Q: What surface of the target does the binder cover?

A: A largely helical face of a DED domain-containing protein from Bdelloidea, where exposed aromatic side chains lie among polar and charged ones. The structures and outcomes here are all computed, with no affinity measurements behind them.

Q: The target's sequence is: MMEPMNRCRSILLQVQERLSDDDRKKLHFLVGDIIPRGLRDDPSIGGTLNLLEALFDRGKISSQDFSYLIEVFETIDCSDAANRLRGIYWYLFTITQSYQIYIWNI

The starting binder, an 87-residue minibinder, is: SKVLKLLIKAIKLAIKKGKIGPKSLKQFKKGQKIMKNVFKLGKKYMKEGDEEEKEKIAKEMIKLILTFAKEMGISEDDEDVKELKKQ

Predicted complex (target, then binder):
Amino acid sequence: MMEPMNRCRSILLQVQERLSDDDRKKLHFLVGDIIPRGLRDDPSIGGTLNLLEALFDRGKISSQDFSYLIEVFETIDCSDAANRLRGIYWYLFTITQSYQIYIWNI
Amino acid sequence: SKVLKLLIKAIKLAIKKGKIGPKSLKQFKKGQKIMKNVFKLGKKYMKEGDEEEKEKIAKEMIKLILTFAKEMGISEDDEDVKELKKQ
Repeated sequence: MMEPMNRCRSILLQVQERLSDDDRKKLHFLVGDIIPRGLRDDPSIGGTLNLLEALFDRGKISSQDFSYLIEVFETIDCSDAANRLRGIYWYLFTITQSYQIYIWNI
Repeated sequence: SKVLKLLIKAIKLAIKKGKIGPKSLKQFKKGQKIMKNVFKLGKKYMKEGDEEEKEKIAKEMIKLILTFAKEMGISEDDEDVKELKKQ
């Protein structure tokens, strides 16, 4: 299994692939106040990957909580990205809860 | 044990919801909160020494698991839901 950071990056790559040029512009506009201006003003594919990493570095995204990013995608009507990220997040939550049963049964 | 069976049933229902997927962040957060409370009660059950109090906790867990199924849109005809209602 990959390290938690690498798993998070893999998830963000999959989600970013579903964004159109217009979606990236909206994303950068919506979160622009909490990231460096250079990243805000570069909605290229590479710029968006750097933006997502900046959100991670600032604690807005983690392998444990994608709620902020899901809300952002819902706000800009990126339904496909939002739906996919919700599904992945639900799966991770379910695994985490089921692990509790394993620990308690030992 | 009774509590372990209830926790497994809660996870089975969560897996069933995963195949459909939460429809919104609101539904996701409702399901997450209920499931966390189910597991919190499960932990309380395991620490409890009094059998009468354990039974009260188990009954509350069953109610929460049924609420979870309803809020997640799982059919009342679901076999796990029907089995829980018989308790």

The first round puts glutamate in place of Leu4, methionine in place of Lys23, and leucine in place of both Gly31 and Gln32. On the target, Leu4 packs against Ile101, Lys23 makes a backbone hydrogen bond with Arg86, Gly31 grazes Trp90, and Gln32 rests on Phe93. What happens?

A: The set is predicted to be strongly deleterious, leaving no reliable bound arrangement. A charge beside the target's nonpolar Ile101 may contribute, but the edits cannot be separated.

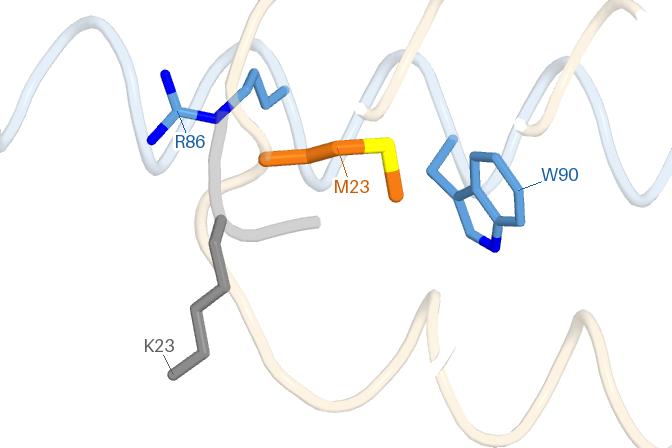
Methionine in place of Lys23, overlaid on the earlier pose near Arg86 and Trp90, with the old side chain gray, the new one orange and target residues blue. Dashes in these pictures mark polar contacts in a single prediction; the description keeps to bonds found in a majority of the models.

Q: Next come glutamine in place of Leu7, arginine in place of Ile8, and tyrosine in place of both Lys43 and Phe68. Leu7 contacts target Ile101 and Trp104, Ile8 brushes Ile101, Lys43 lies against Trp104, and Phe68 against Trp90.

A: These too are predicted to be strongly deleterious, and the binder's placement becomes uncertain. Polar groups may suit the hydrophobic patch around target Ile101 poorly.

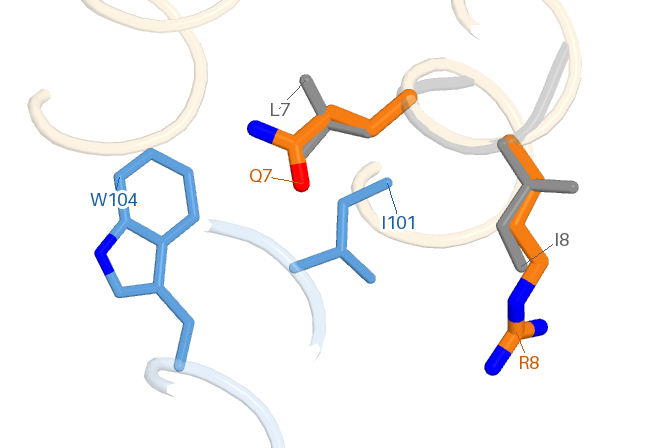
Glutamine in place of Leu7 and arginine in place of Ile8, overlaid on the earlier pose by target Ile101 and Trp104.

Q: What about threonine in place of both Ile15 and Phe39? Ile15 only skims target Thr94, while Phe39 spans Gln97, Gln100, Ile101 and Trp104.

A: The prediction is strongly deleterious, with no dependable complex. Losing the broad ring is the likelier cause, since threonine is too short to cover that surface.

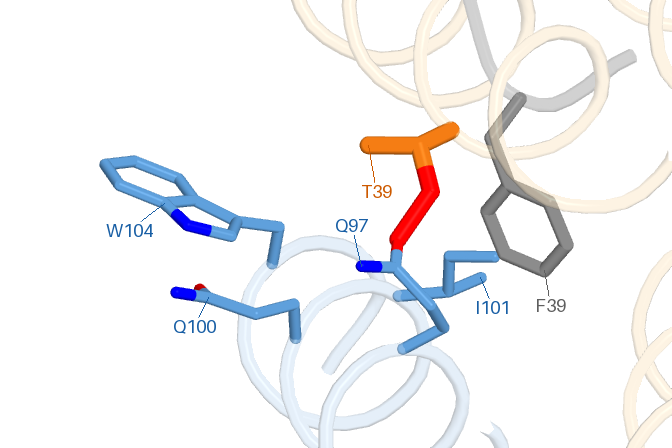
Threonine in place of Phe39, with target Gln97, Gln100, Ile101 and Trp104.

Q: And alanine in place of Lys29, which just reaches target Ser67?

A: That is predicted to be neutral. Alanine makes no lasting contact, suggesting the lysine contributes little at this stage. The starting design remains the current lead.

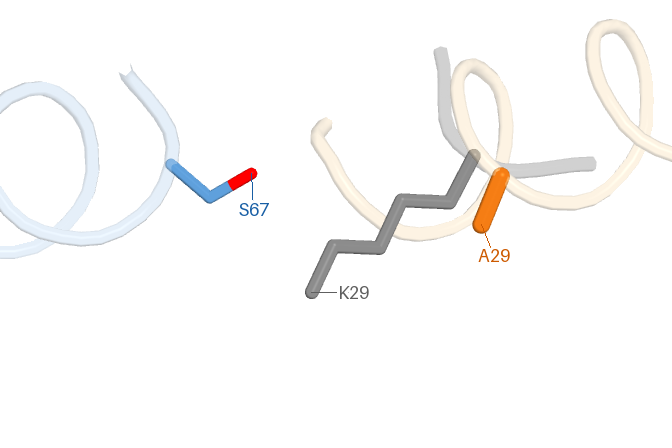
Alanine in place of Lys29, near target Ser67.

Q: Now phenylalanine in place of Pro22 and arginine in place of Lys36. Pro22, in a loop, packs on target Trp90 and has a backbone hydrogen bond with Arg86; Lys36 leans on Phe93.

A: The pair is predicted to be beneficial and enters the current lead. Both positions keep their partners. Binder Ile11, Phe28 and Gln32 gain packing on target Thr94, Arg86 and Trp90 respectively, while binder Lys17 leaves Trp90. Phenylalanine and arginine both offer flat surfaces to aromatic neighbors, which may improve the fit, though neither is tested alone.

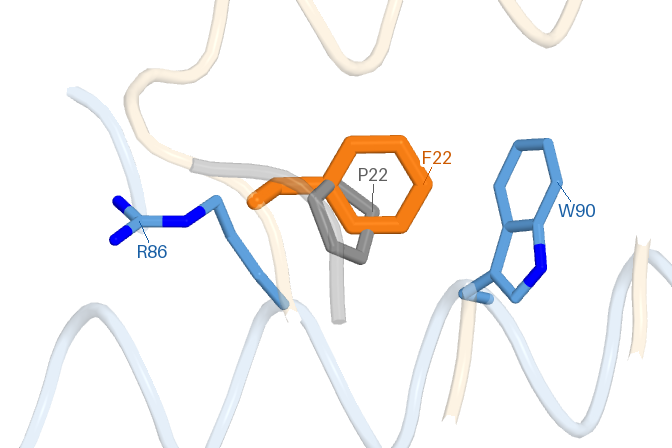
Phenylalanine in place of Pro22, beside target Arg86 and Trp90.

Q: How do arginine in place of Ser24 and leucine in place of Lys29 fare? Ser24 lightly touches target Glu74 and Arg86, and Lys29 brushes Ser67.

A: Together they are predicted to be severely deleterious, and no convincing pose emerges. Since position 29 tolerates alanine, I suspect the new arginine, which could crowd and repel target Arg86.

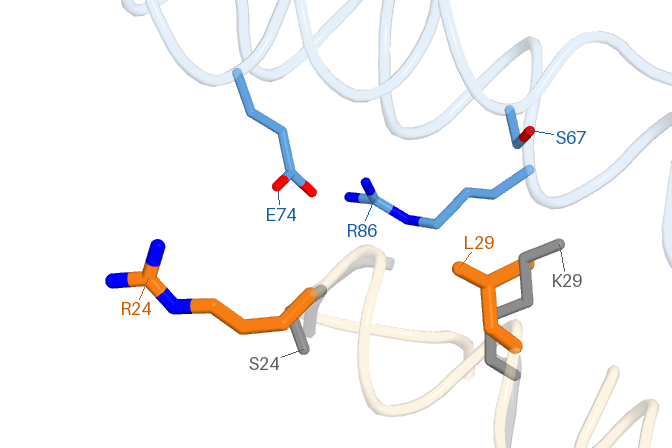
Arginine in place of Ser24 and leucine in place of Lys29, with target Ser67, Glu74 and Arg86.

Q: Another round has glutamate in place of Ala14, leucine in place of Phe22, aspartate in place of Leu25 and tyrosine in place of Phe39. Ala14 and Phe22 pack on target Trp90, with backbone hydrogen bonds to Trp90 and Arg86 respectively. Leu25 covers Ser67, Ile70 and Glu71 and has a backbone bond with Glu74. Phe39 lies across Gln97, Gln100, Ile101 and Trp104.

A: A strongly deleterious result is predicted, without a trustworthy pose. Aspartate would bring negative charge near target Glu71 and Glu74, one plausible cause among several.

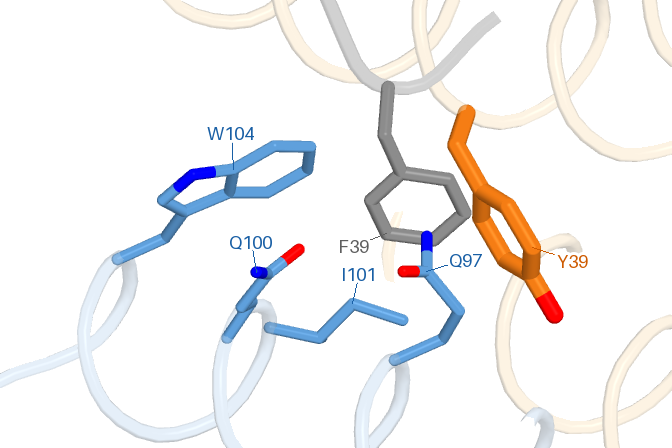
Tyrosine in place of Phe39, with target Gln97, Gln100, Ile101 and Trp104.

Q: Consider tyrosine in place of both Leu4 and Phe28, arginine in place of Leu25, and leucine in place of Phe39. Leu4 now grazes target Ile101 and Asn105, and Phe28 contacts Arg86, Tyr89 and Trp90. Leu25 and Phe39 sit as before.

A: This is predicted to be strongly deleterious. Tyr4 packs on target Ile101 and Asn105, and binder Ile11 gains Ile101. However, Arg25 abandons the Ile70 patch and merely brushes Arg86, Tyr28 loses Arg86, Leu39 loses Gln100, and Phe22 loses its backbone bond. The binder's grip around target Arg86 appears to loosen.

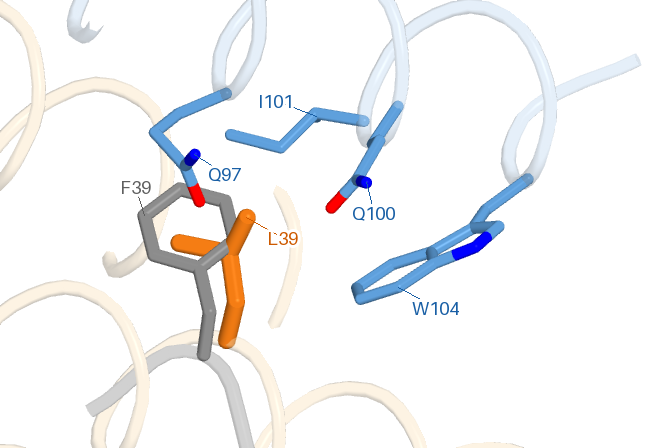
Leucine in place of Phe39, with target Gln97, Gln100, Ile101 and Trp104.

Q: What of isoleucine in place of Leu7 and tyrosine in place of Gln32? Leu7 meets target Ile101 and Trp104; Gln32 hydrogen-bonds to Tyr89 and packs on Trp90 and Phe93.

A: The predicted effect is strongly deleterious, with no settled placement. A rigid ring may not fit among those target aromatics, or isoleucine's branching may disturb the binder's first helix.

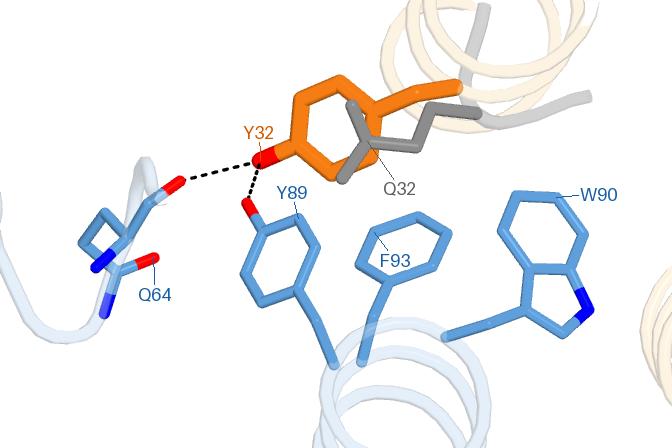
Tyrosine in place of Gln32, with target Gln64, Tyr89, Trp90 and Phe93.

Q: Suppose valine goes in place of Lys29, which grazes target Ser67, and leucine in place of Phe39, on its patch from Gln97 to Trp104.

A: That is predicted to be deleterious. Val29 has no steady contact and Leu39 misses target Gln100, while binder Ile11 trades Thr94 and Ser98 for Ile101. Reduced coverage at 39 may be responsible, although valine's weak helix preference could also matter.

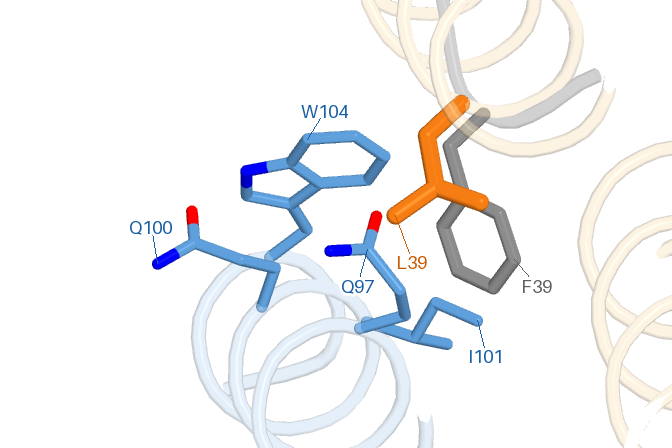
Leucine in place of Phe39, beside target Gln97, Gln100, Ile101 and Trp104.

Q: And asparagine in place of Ser24, the loop residue lightly touching target Glu74 and Arg86?

A: This edit is predicted to be beneficial, so the current lead takes it on. Asn24 touches the same residues just as lightly, so the contacts do not explain the gain. It may favor the loop's shape.

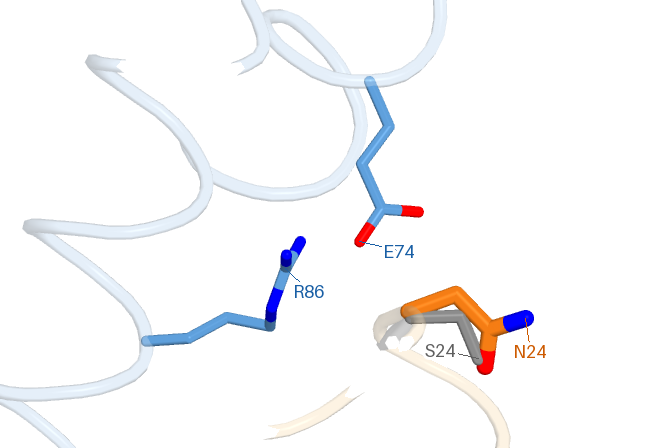
Asparagine in place of Ser24, near target Glu74 and Arg86.

Q: Next are serine in place of Gln32 and phenylalanine in place of Arg36. Both old residues pack on target Phe93, and Gln32 also on Trp90.

A: Strongly deleterious is the prediction, and the complex is no longer well defined. Serine probably cannot reach the target's rings, and phenylalanine may lack the flexibility needed at 36.

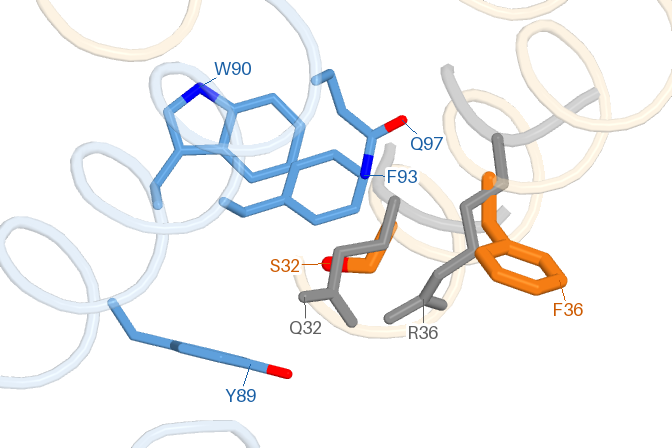
Serine in place of Gln32 and phenylalanine in place of Arg36, with target Tyr89, Trp90, Phe93 and Gln97.

Q: In the current lead, Lys29 hydrogen-bonds to target Ser67. What does tyrosine in place of Lys29 do?

A: It is predicted to be deleterious. Tyr29 keeps that bond and adds packing on Ser67, and binder Leu25 gains target Arg86, but binder Phe22 loses its backbone bond to Arg86. The bulky ring may shift the neighboring loop.

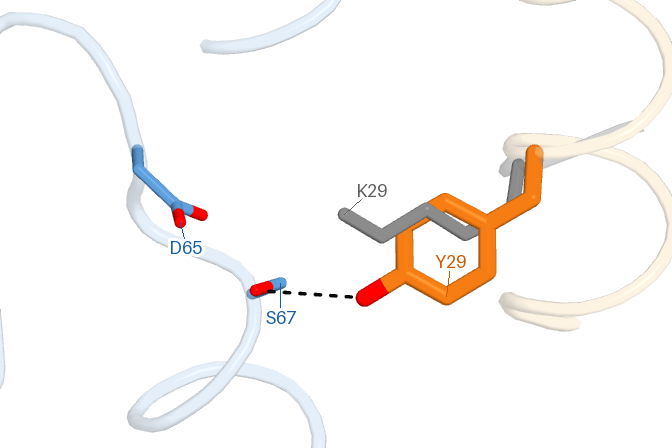
Tyrosine in place of Lys29, with target Asp65 and Ser67.

Q: Take methionine in place of Gly18, glutamine in place of Phe22, tyrosine in place of Leu25 and leucine in place of Phe28. Gly18 skims target Trp90, Phe22 and Phe28 engage Arg86 and Trp90, Phe28 also meets Tyr89, and Leu25 occupies the Ile70 patch.

A: The combination is predicted to be strongly deleterious, despite new contacts. Met18 packs on target Trp90, Tyr91 and Thr94; Gln22 adds packing on Arg86 and Gly87; Leu28 keeps its partners. Tyr25 hydrogen-bonds to target Asp65 and the Phe66 backbone but leaves Glu71 and Glu74. Binder Ile11, Ala14 and Lys29 also lose contacts, so the additions may displace a better fit.

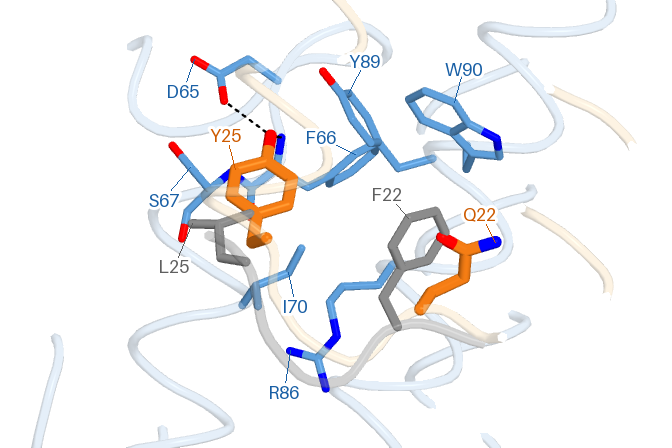
Tyrosine in place of Leu25 and glutamine in place of Phe22, with target Asp65, Phe66, Ser67, Ile70, Arg86, Tyr89 and Trp90.

Q: How about alanine in place of both Lys23 and Gly31, lysine in place of Leu25, and serine in place of Gln32? Lys23 and Gly31 graze target Arg86 and Trp90 respectively, Leu25 covers the Ile70 patch, and Gln32 meets Trp90 and Phe93.

A: They are predicted to be strongly deleterious, yielding no credible pose. Lysine might seem suited to target Glu71 and Glu74, but leucine's nonpolar packing may matter more. Shortening residue 32 is another suspect.

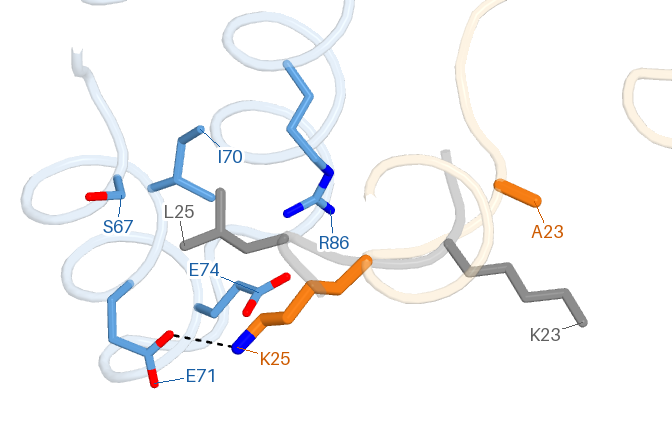
Lysine in place of Leu25 and alanine in place of Lys23, with target Ser67, Ile70, Glu71, Glu74 and Arg86.

Q: Now glutamine in place of Ala14, threonine in place of Ile15, alanine in place of Lys17 and methionine in place of Phe28. Ala14 packs on target Trp90 and has a backbone bond with it, Ile15 brushes Thr94, Lys17 has no stable partner, and Phe28 contacts Arg86, Tyr89 and Trp90.

A: This set is predicted to be beneficial and joins the current lead. Gln14 keeps its hold on Trp90 and adds a hydrogen bond to target Thr94, while positions 15, 17 and 28 keep their roles. Binder Lys29 now bonds to target Tyr89, Gln32 shifts its packing from Trp90 to Tyr89, and Ile11 moves from Ser98 to Ile101. The new bonds and methionine's flexibility may help, but no edit is isolated.

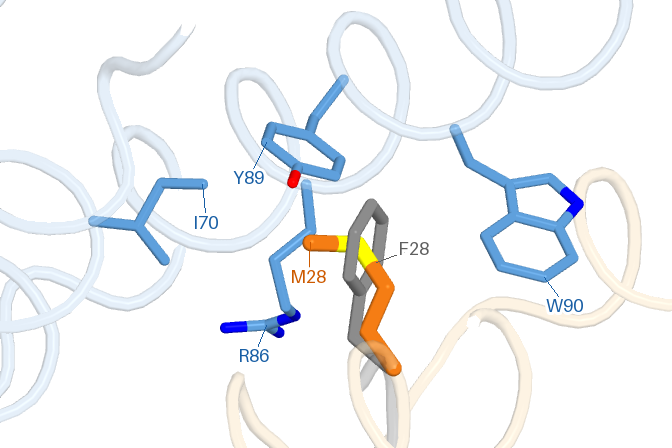
Methionine in place of Phe28, with target Ile70, Arg86, Tyr89 and Trp90.

Q: Which design is best overall?

A: That one, predicted to be far better than the start, with a confidently modelled interface. It carries Gln14, Thr15, Ala17, Phe22, Asn24, Met28 and Arg36.

Its sequence is: SKVLKLLIKAIKLQTKAGKIGFKNLKQMKKGQKIMRNVFKLGKKYMKEGDEEEKEKIAKEMIKLILTFAKEMGISEDDEDVKELKKQ

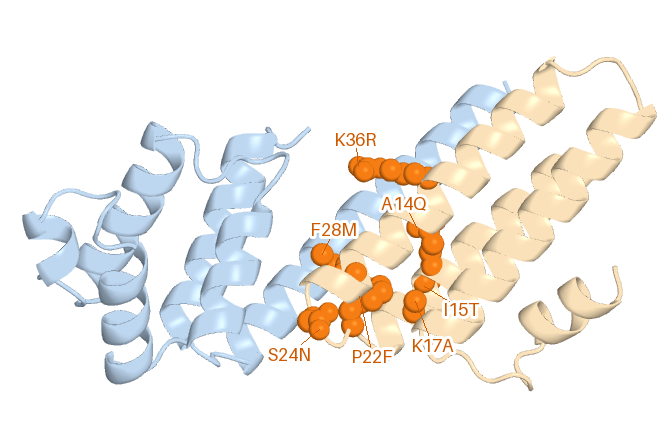
The final complex, with the target pale blue, the binder pale orange and side chains that differ from the start as orange spheres.

Q: What does this target want from a binder?

A: The predictions favor covering its aromatic stripe. Binder Phe22, Met28 and Phe68 supply nonpolar surface around target Trp90, with Gln14 bonding to Thr94. Long, flexible Gln32, Met35 and Arg36 meet target Phe93. At one end, hydrophobic Leu7, Ile11 and Phe39 cover target Ile101, while Lys43 and Met46 help cover Trp104. At the other, Leu25 sits on target Ile70, with a small polar residue at 24 and the backbone bond from 22 to target Arg86 intact.

They disfavor tyrosine at 29 and, on the evidence of combined edits only, charge or extra bulk at 25, arginine at 24, and replacing Gln32 or Phe39. Added contacts do not guarantee better predicted binding when existing ones are displaced.